Antibody changes against coenzyme PQQ synthesis protein D

The target is coenzyme PQQ synthesis protein D (PqqD) from Cyclonatronum.

Target sequence: MSHPKISDIIKQRPNFASEPVNGERILVPVRGRMAEFNTMLTLNPSASVLWEAINEQTTIESLVEALTNKYEVDRETARADVNEFIDELHTFMTSVPN

Starting antibody Fv, numbered sequentially along each chain: VH: QVQLQESGPGLVAPSQSLSITCTVSGFSVRKYKINWVRQPPGKGLEWLGMILGMDIMAYNSALKSRLSISKDNSKSQVFLKMNSLHTDDTARYYCAREDDGTLVYWGQGTTVTVSS VL: DIVLTQSPASLSASVGETVTITCRASGNLGDYVAWYQQKQGKSPQLLVYYTDNLADGVPSRFSGSGSGTQYSLKINSLQPDDFGSYYCQHYFFGITFGGGTKLEIK

The predicted pose of the binder on its target:
């Protein structure tokens, strides 16, 4: 089953330019109303790993594995971090008034 | 009882770095967005940025190259770091909790003076 | 980038008068506009959110209005305690404050 928030994030991704900078990742809105504002996001290295791992086959568990394969973190902590990241990114990318 | 309190260095020399700590109580720092706002003497409010949870931050694009916001959930603290200080960075620095997009609870602010 | 222009920059008025402060945006804000009061030496306090909703504890003599690119804060029957500075703010993606309006009581 596809995760509905992950599906929404994938749909919104083309509205953002993404550039890696010194182990972090900068997200800049390039379309829509968000692009009218002087605000940009920074993802730290672990959040950047999750961003790059998102595709149409992504599940919460596949993102947990992406973190545990790359960092010394237990699965329970990694799952909490993944869920929080997905919730926050989804809120950010979909909270746009018409 | 929601409270936020800023703690900073007071006086800092130009070209040095500024570090300010926002210590919160009465709520979980994990659960709420914390924003940083500054106000130069006799001037208006300027938004600096916010932290969107564990490791996602939003910044005022004009200042992002010098700013870093982070937090420590276990200590109920949020941190602001600003590099390469100028005298124009002299201001009162506030942290504020965001409720549904607006800044409802503010700290008292801490004054930072950047001077030789 | 979205710019918020407040007018007037400063204003003197007598107790009991009605005053209006305006905030003009360079682009549509979708009604995500808030107003803050800051008394001298104090932290800002939220007055109005989402254009016309009063924050808890704010007297009904304050009211907000507007749409699109132009928003207003109205203070009826001005009281001595209303002295201070007022800021509009958008909060539709990040935050921008207006330049402020200083209200002095005659």

All structures and outcomes here are computed predictions, and none comes from an assay.

What does light Phe93Val do to the starting design?

Result: Predicted affinity falls sharply. The phenylalanine, in CDR-L3, lies against target Pro29, Met34, Phe37, Thr39 and Phe92. Valine reaches only Met34 and Phe37 and loses a backbone hydrogen bond to Thr39. It is probably too small for this largely hydrophobic patch.

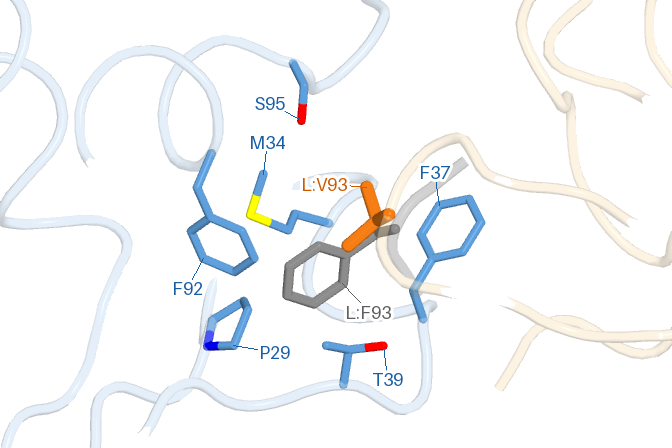
Light Phe93Val near target Pro29, Met34, Phe37, Thr39 and Phe92, with the old side chain gray, the new one orange and target residues blue. Each close-up shows one of several predicted models, with close polar atoms joined by dashes; the discussion ignores those that don't recur across predictions.

How does light Tyr32Arg fare?

Result: The modelled interface improves. In CDR-L1, tyrosine rests on target Pro97, whereas arginine hydrogen-bonds to the backbone of target Ser95. A long, flexible donor seems to suit this loop. This mutant becomes the parent sequence, the basis for further changes and comparisons.

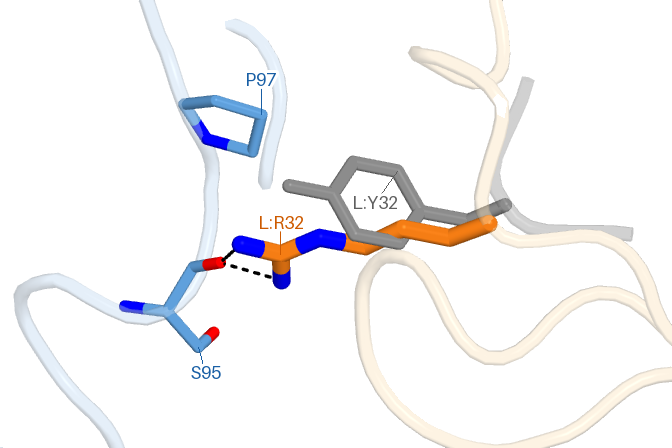
Light Tyr32Arg beside target Ser95 and Pro97.

What happens with light Gly27Asp/Arg32Tyr?

Result: Predicted affinity falls steeply. Gly27 grazes target Arg33 and Arg32 bonds to target Ser95 in the parent sequence, but the mutant cannot be placed reliably, so its contacts are unknown. It differs from the starting design only by Asp27, which casts suspicion on that residue.

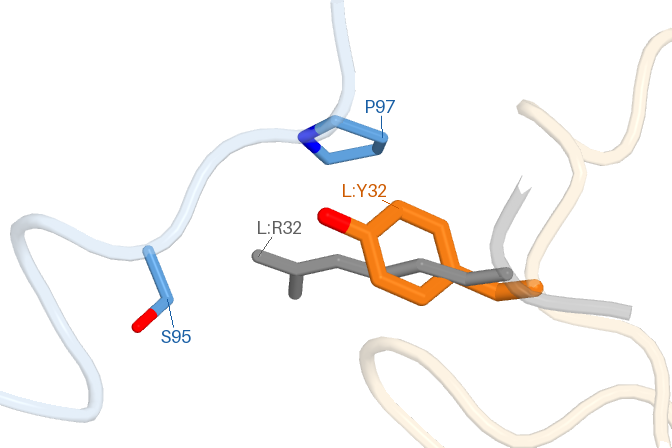
Light Arg32Tyr with target Ser95 and Pro97.

What is the effect of light Phe93Tyr?

Result: The modelled interface deteriorates badly. Tyrosine hydrogen-bonds to the backbone of target Thr91 and Phe92 but leaves Pro29, Met34, Phe37 and Val96. Satisfying the added hydroxyl may draw the ring off its hydrophobic seat. Heavy Tyr59 also loses its backbone bond with target Met40.

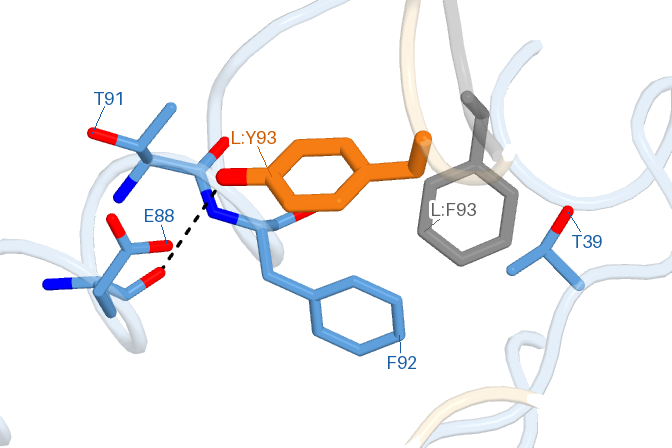
Light Phe93Tyr near target Thr39, Thr91 and Phe92, with the old binder laid onto the new pose.

Where does heavy Asp55Met lead?

Result: Predicted affinity rises. The CDR-H2 aspartate hydrogen-bonds to target Asn44 but sits near the like-charged Glu88. Methionine keeps the backbone bond to Asn44 and extends the packing to target Ser46, Asp81, Glu84 and Phe85. Less repulsion and broader contact probably outweigh the lost side-chain bond and a lost salt bridge between heavy Arg30 and target Glu84. The change joins the parent sequence.

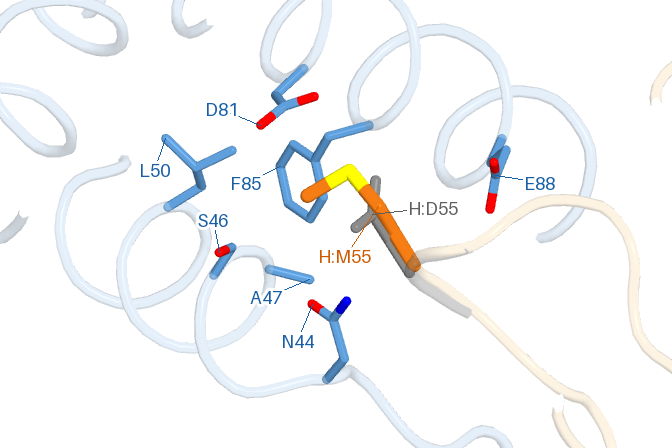
Heavy Asp55Met among target Asn44, Ser46, Ala47, Asp81, Phe85 and Glu88.

How does heavy Ile56Val compare?

Result: Predicted affinity holds about steady. Both CDR-H2 side chains touch target Leu43, Glu88, Leu89 and Phe92, so the extra carbon of isoleucine appears dispensable. The parent sequence keeps Ile56.

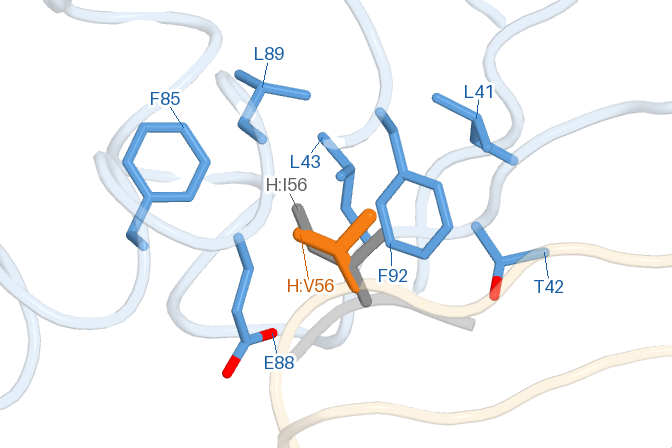
Heavy Ile56Val with target Leu43, Glu88, Leu89 and Phe92.

What follows from heavy Met54Gln?

Result: The modelled interface is essentially unchanged. Either residue bonds to target Asn44 and Glu84 through its backbone, which may explain why side-chain polarity matters little in this pose. Met54 stays.

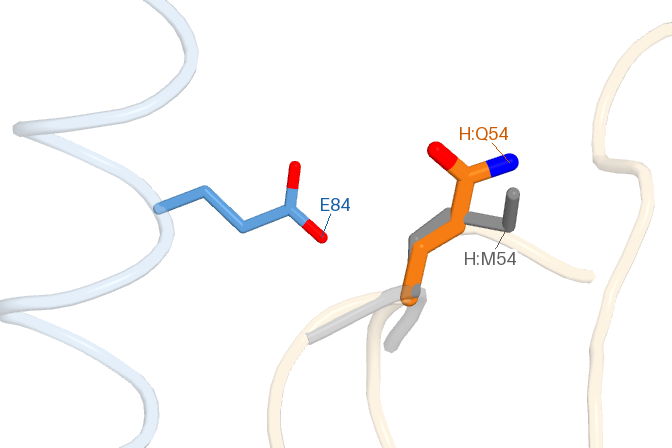
Heavy Met54Gln beside target Glu84.

What does light Phe92Ile bring?

Result: There is little movement in predicted affinity. At this CDR-L3 position, isoleucine keeps target Phe37 and Val96, trades Arg33 for Pro97 and adds a backbone bond to Ser95. A ring seems optional here, though the change is not adopted.

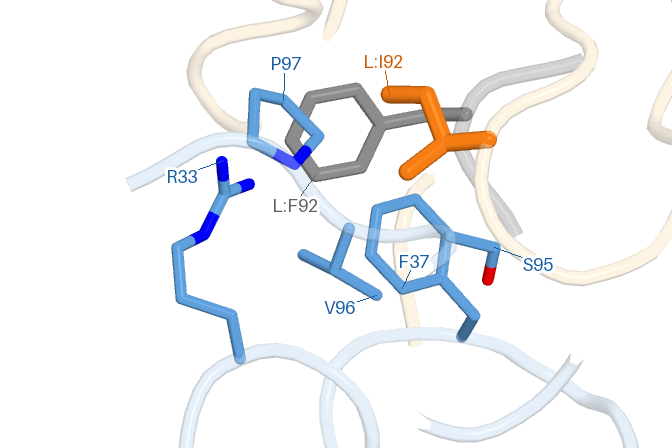
Light Phe92Ile near target Arg33, Phe37, Ser95, Val96 and Pro97.

How does light Phe92Leu/Phe93Ile perform?

Result: The modelled interface deteriorates markedly. Leu92 retains only target Phe37, losing Arg33 and Val96, while Ile93 gives up target Pro29 and Val96. The earlier single changes make position 93 the likelier cause, but this pair cannot separate the two.

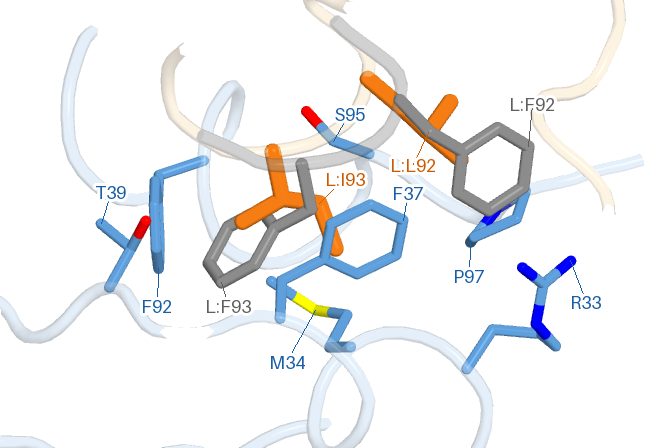
Light Phe92Leu/Phe93Ile with target Arg33, Met34, Phe37, Thr39 and Phe92.

What comes of light His90Trp?

Result: Predicted affinity falls. Both CDR-L3 residues lean on target Phe37, so the larger ring finds no new partner. Light Phe93 loses target Val96, but other contacts form nearby, leaving no clear explanation for the decline.

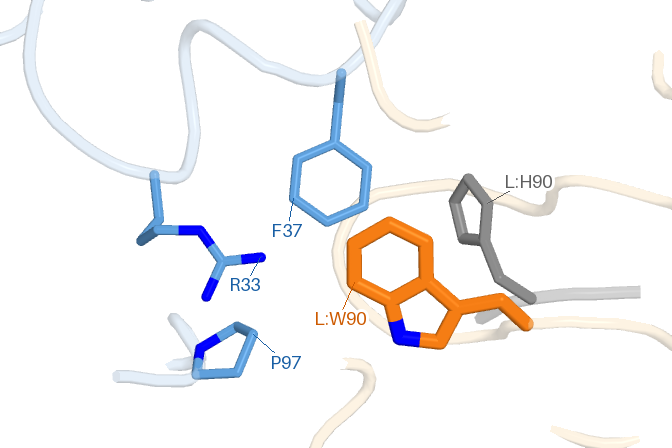
Light His90Trp near target Arg33, Phe37 and Pro97.

How does the complex respond to light Phe93Ser?

Result: A large fall in predicted affinity follows. Serine touches only target Thr39, abandoning Pro29, Met34, Phe37 and Val96. A small polar side chain presumably leaves the hydrophobic patch uncovered.

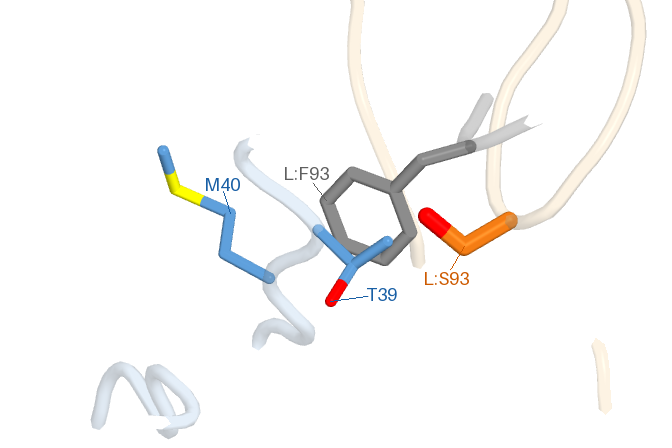
Light Phe93Ser near target Thr39 and Met40, with the old binder laid onto the new pose.

What happens with heavy Tyr59Asp/Glu98Gln?

Result: The modelled interface improves. Tyr59 packs against target Thr42 and pairs backbones with Met40, whereas Asp59 touches Asn38 and hydrogen-bonds to Thr39. Position 98, in CDR-H3, has no lasting target contact before or after.

CDR-H2 now sits about one residue along the target strand. Heavy Met54 takes over backbone pairing with target Asn44, and heavy Met55 settles against target Leu41, Leu43, Phe85 and Leu89. Heavy Arg30 forms salt bridges with target Asp81 and Glu84. This new fit may explain the gain, although neither change can be credited alone. Both enter the parent sequence.

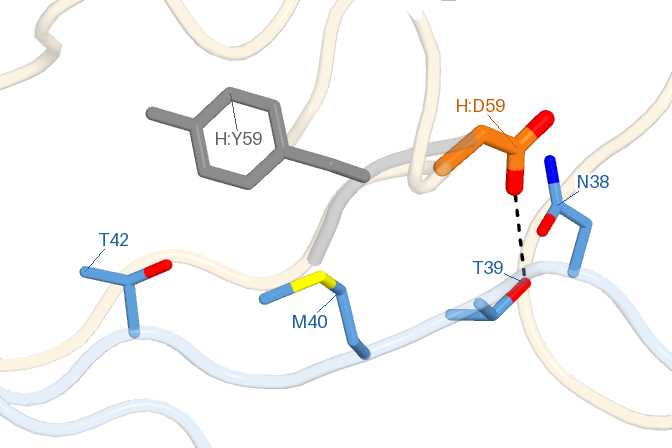
Heavy Tyr59Asp with target Asn38, Thr39, Met40 and Thr42.

What does heavy Asp59Tyr/light Phe93Leu do?

Result: Predicted affinity falls a long way. The pose shifts, with Tyr59 leaving target Asn38 and Thr39 for Thr42, and heavy Met55 again pairing with target Asn44. Of the phenylalanine's partners, Leu93 keeps only target Thr39 and Phe92. Either change could contribute, though the loss fits the other replacements at light 93.

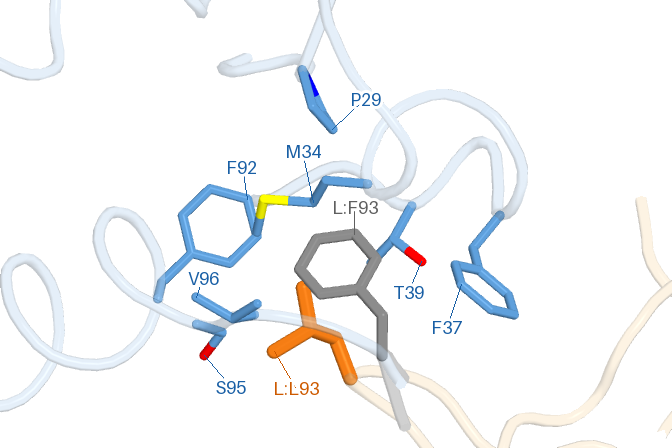
Light Phe93Leu among target Pro29, Met34, Phe37, Thr39, Phe92 and Val96.

How does heavy Gly53Asn fare?

Result: Predicted affinity stays roughly level. The CDR-H2 glycine offers a backbone bond to target Glu84, while asparagine hydrogen-bonds to both Glu84 and Glu88. However, heavy Lys33 loses its salt bridge to Glu88 and heavy Arg30 leaves target Ala80, so gains and losses may cancel. Gly53 remains.

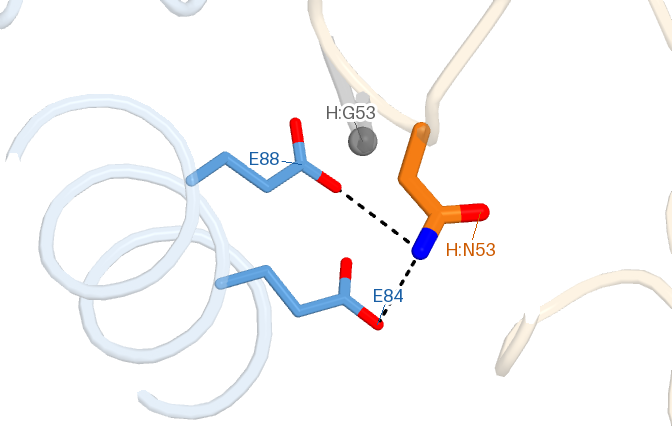
Heavy Gly53Asn beside target Glu84 and Glu88.

What is the effect of heavy Met54Phe?

Result: The modelled interface deteriorates. Phenylalanine keeps target Asn44, Asp81 and Phe85 and exchanges Ser46 for Glu84, while the heavy Lys33 and Arg30 contacts with target Glu88 and Ala80 again disappear. A rigid ring may fit less easily than flexible methionine. The glutamine tolerated earlier is also flexible, but was assessed before the loop moved.

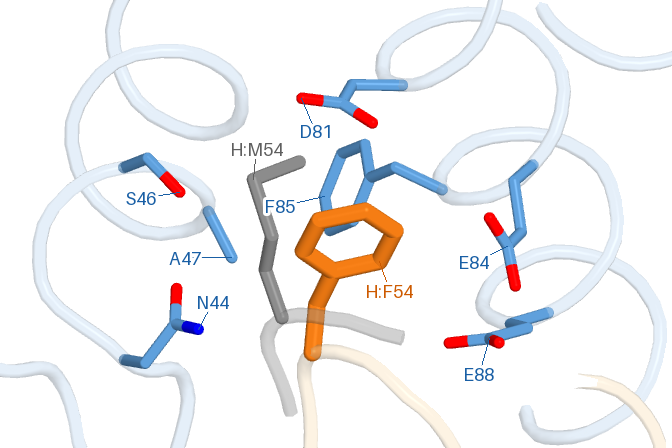
Heavy Met54Phe with target Asn44, Ser46, Asp81, Glu84, Phe85 and Glu88.

The best design overall carries light Tyr32Arg and heavy Asp55Met/Tyr59Asp/Glu98Gln. Its predicted affinity is far above that of the starting design, and its interface is modelled with confidence.

Final sequence: VH: QVQLQESGPGLVAPSQSLSITCTVSGFSVRKYKINWVRQPPGKGLEWLGMILGMMIMADNSALKSRLSISKDNSKSQVFLKMNSLHTDDTARYYCARQDDGTLVYWGQGTTVTVSS VL: DIVLTQSPASLSASVGETVTITCRASGNLGDRVAWYQQKQGKSPQLLVYYTDNLADGVPSRFSGSGSGTQYSLKINSLQPDDFGSYYCQHYFFGITFGGGTKLEIK

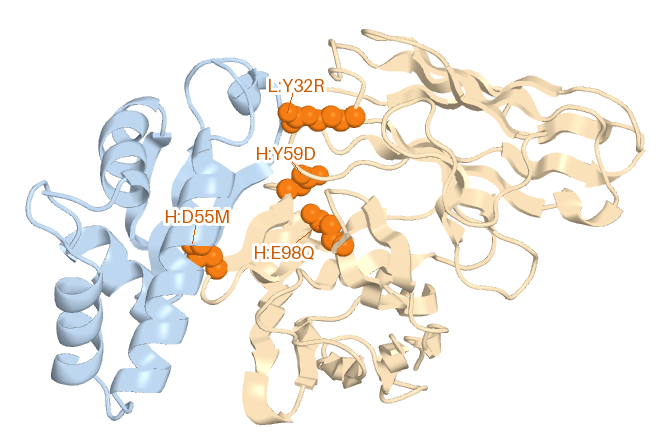
The final complex, with the target pale blue, the binder pale orange and side chains that differ from the start as orange spheres.

The predictions favor phenylalanine at light 93, covering the target patch around Pro29, Met34, Phe37 and Val96. Every mutant that replaces it fares much worse, even with tyrosine. Nearby, they favor a hydrophobic residue at light 92, histidine over tryptophan at light 90, and arginine at light 32 to reach the backbone of target Ser95. Aspartate at light 27 looks risky.

On the heavy chain, they favor CDR-H2 backbone pairing along target Met40 to Asn44, with flexible methionine at 54 and 55, and Asp59 together with Gln98. In the best model, heavy Arg30, Lys33 and Lys71 supply positive charge to target Asp81, Glu84 and Glu88. Near that acidic helix, the predictions argue against aspartate at heavy 55 and a bulky ring at heavy 54.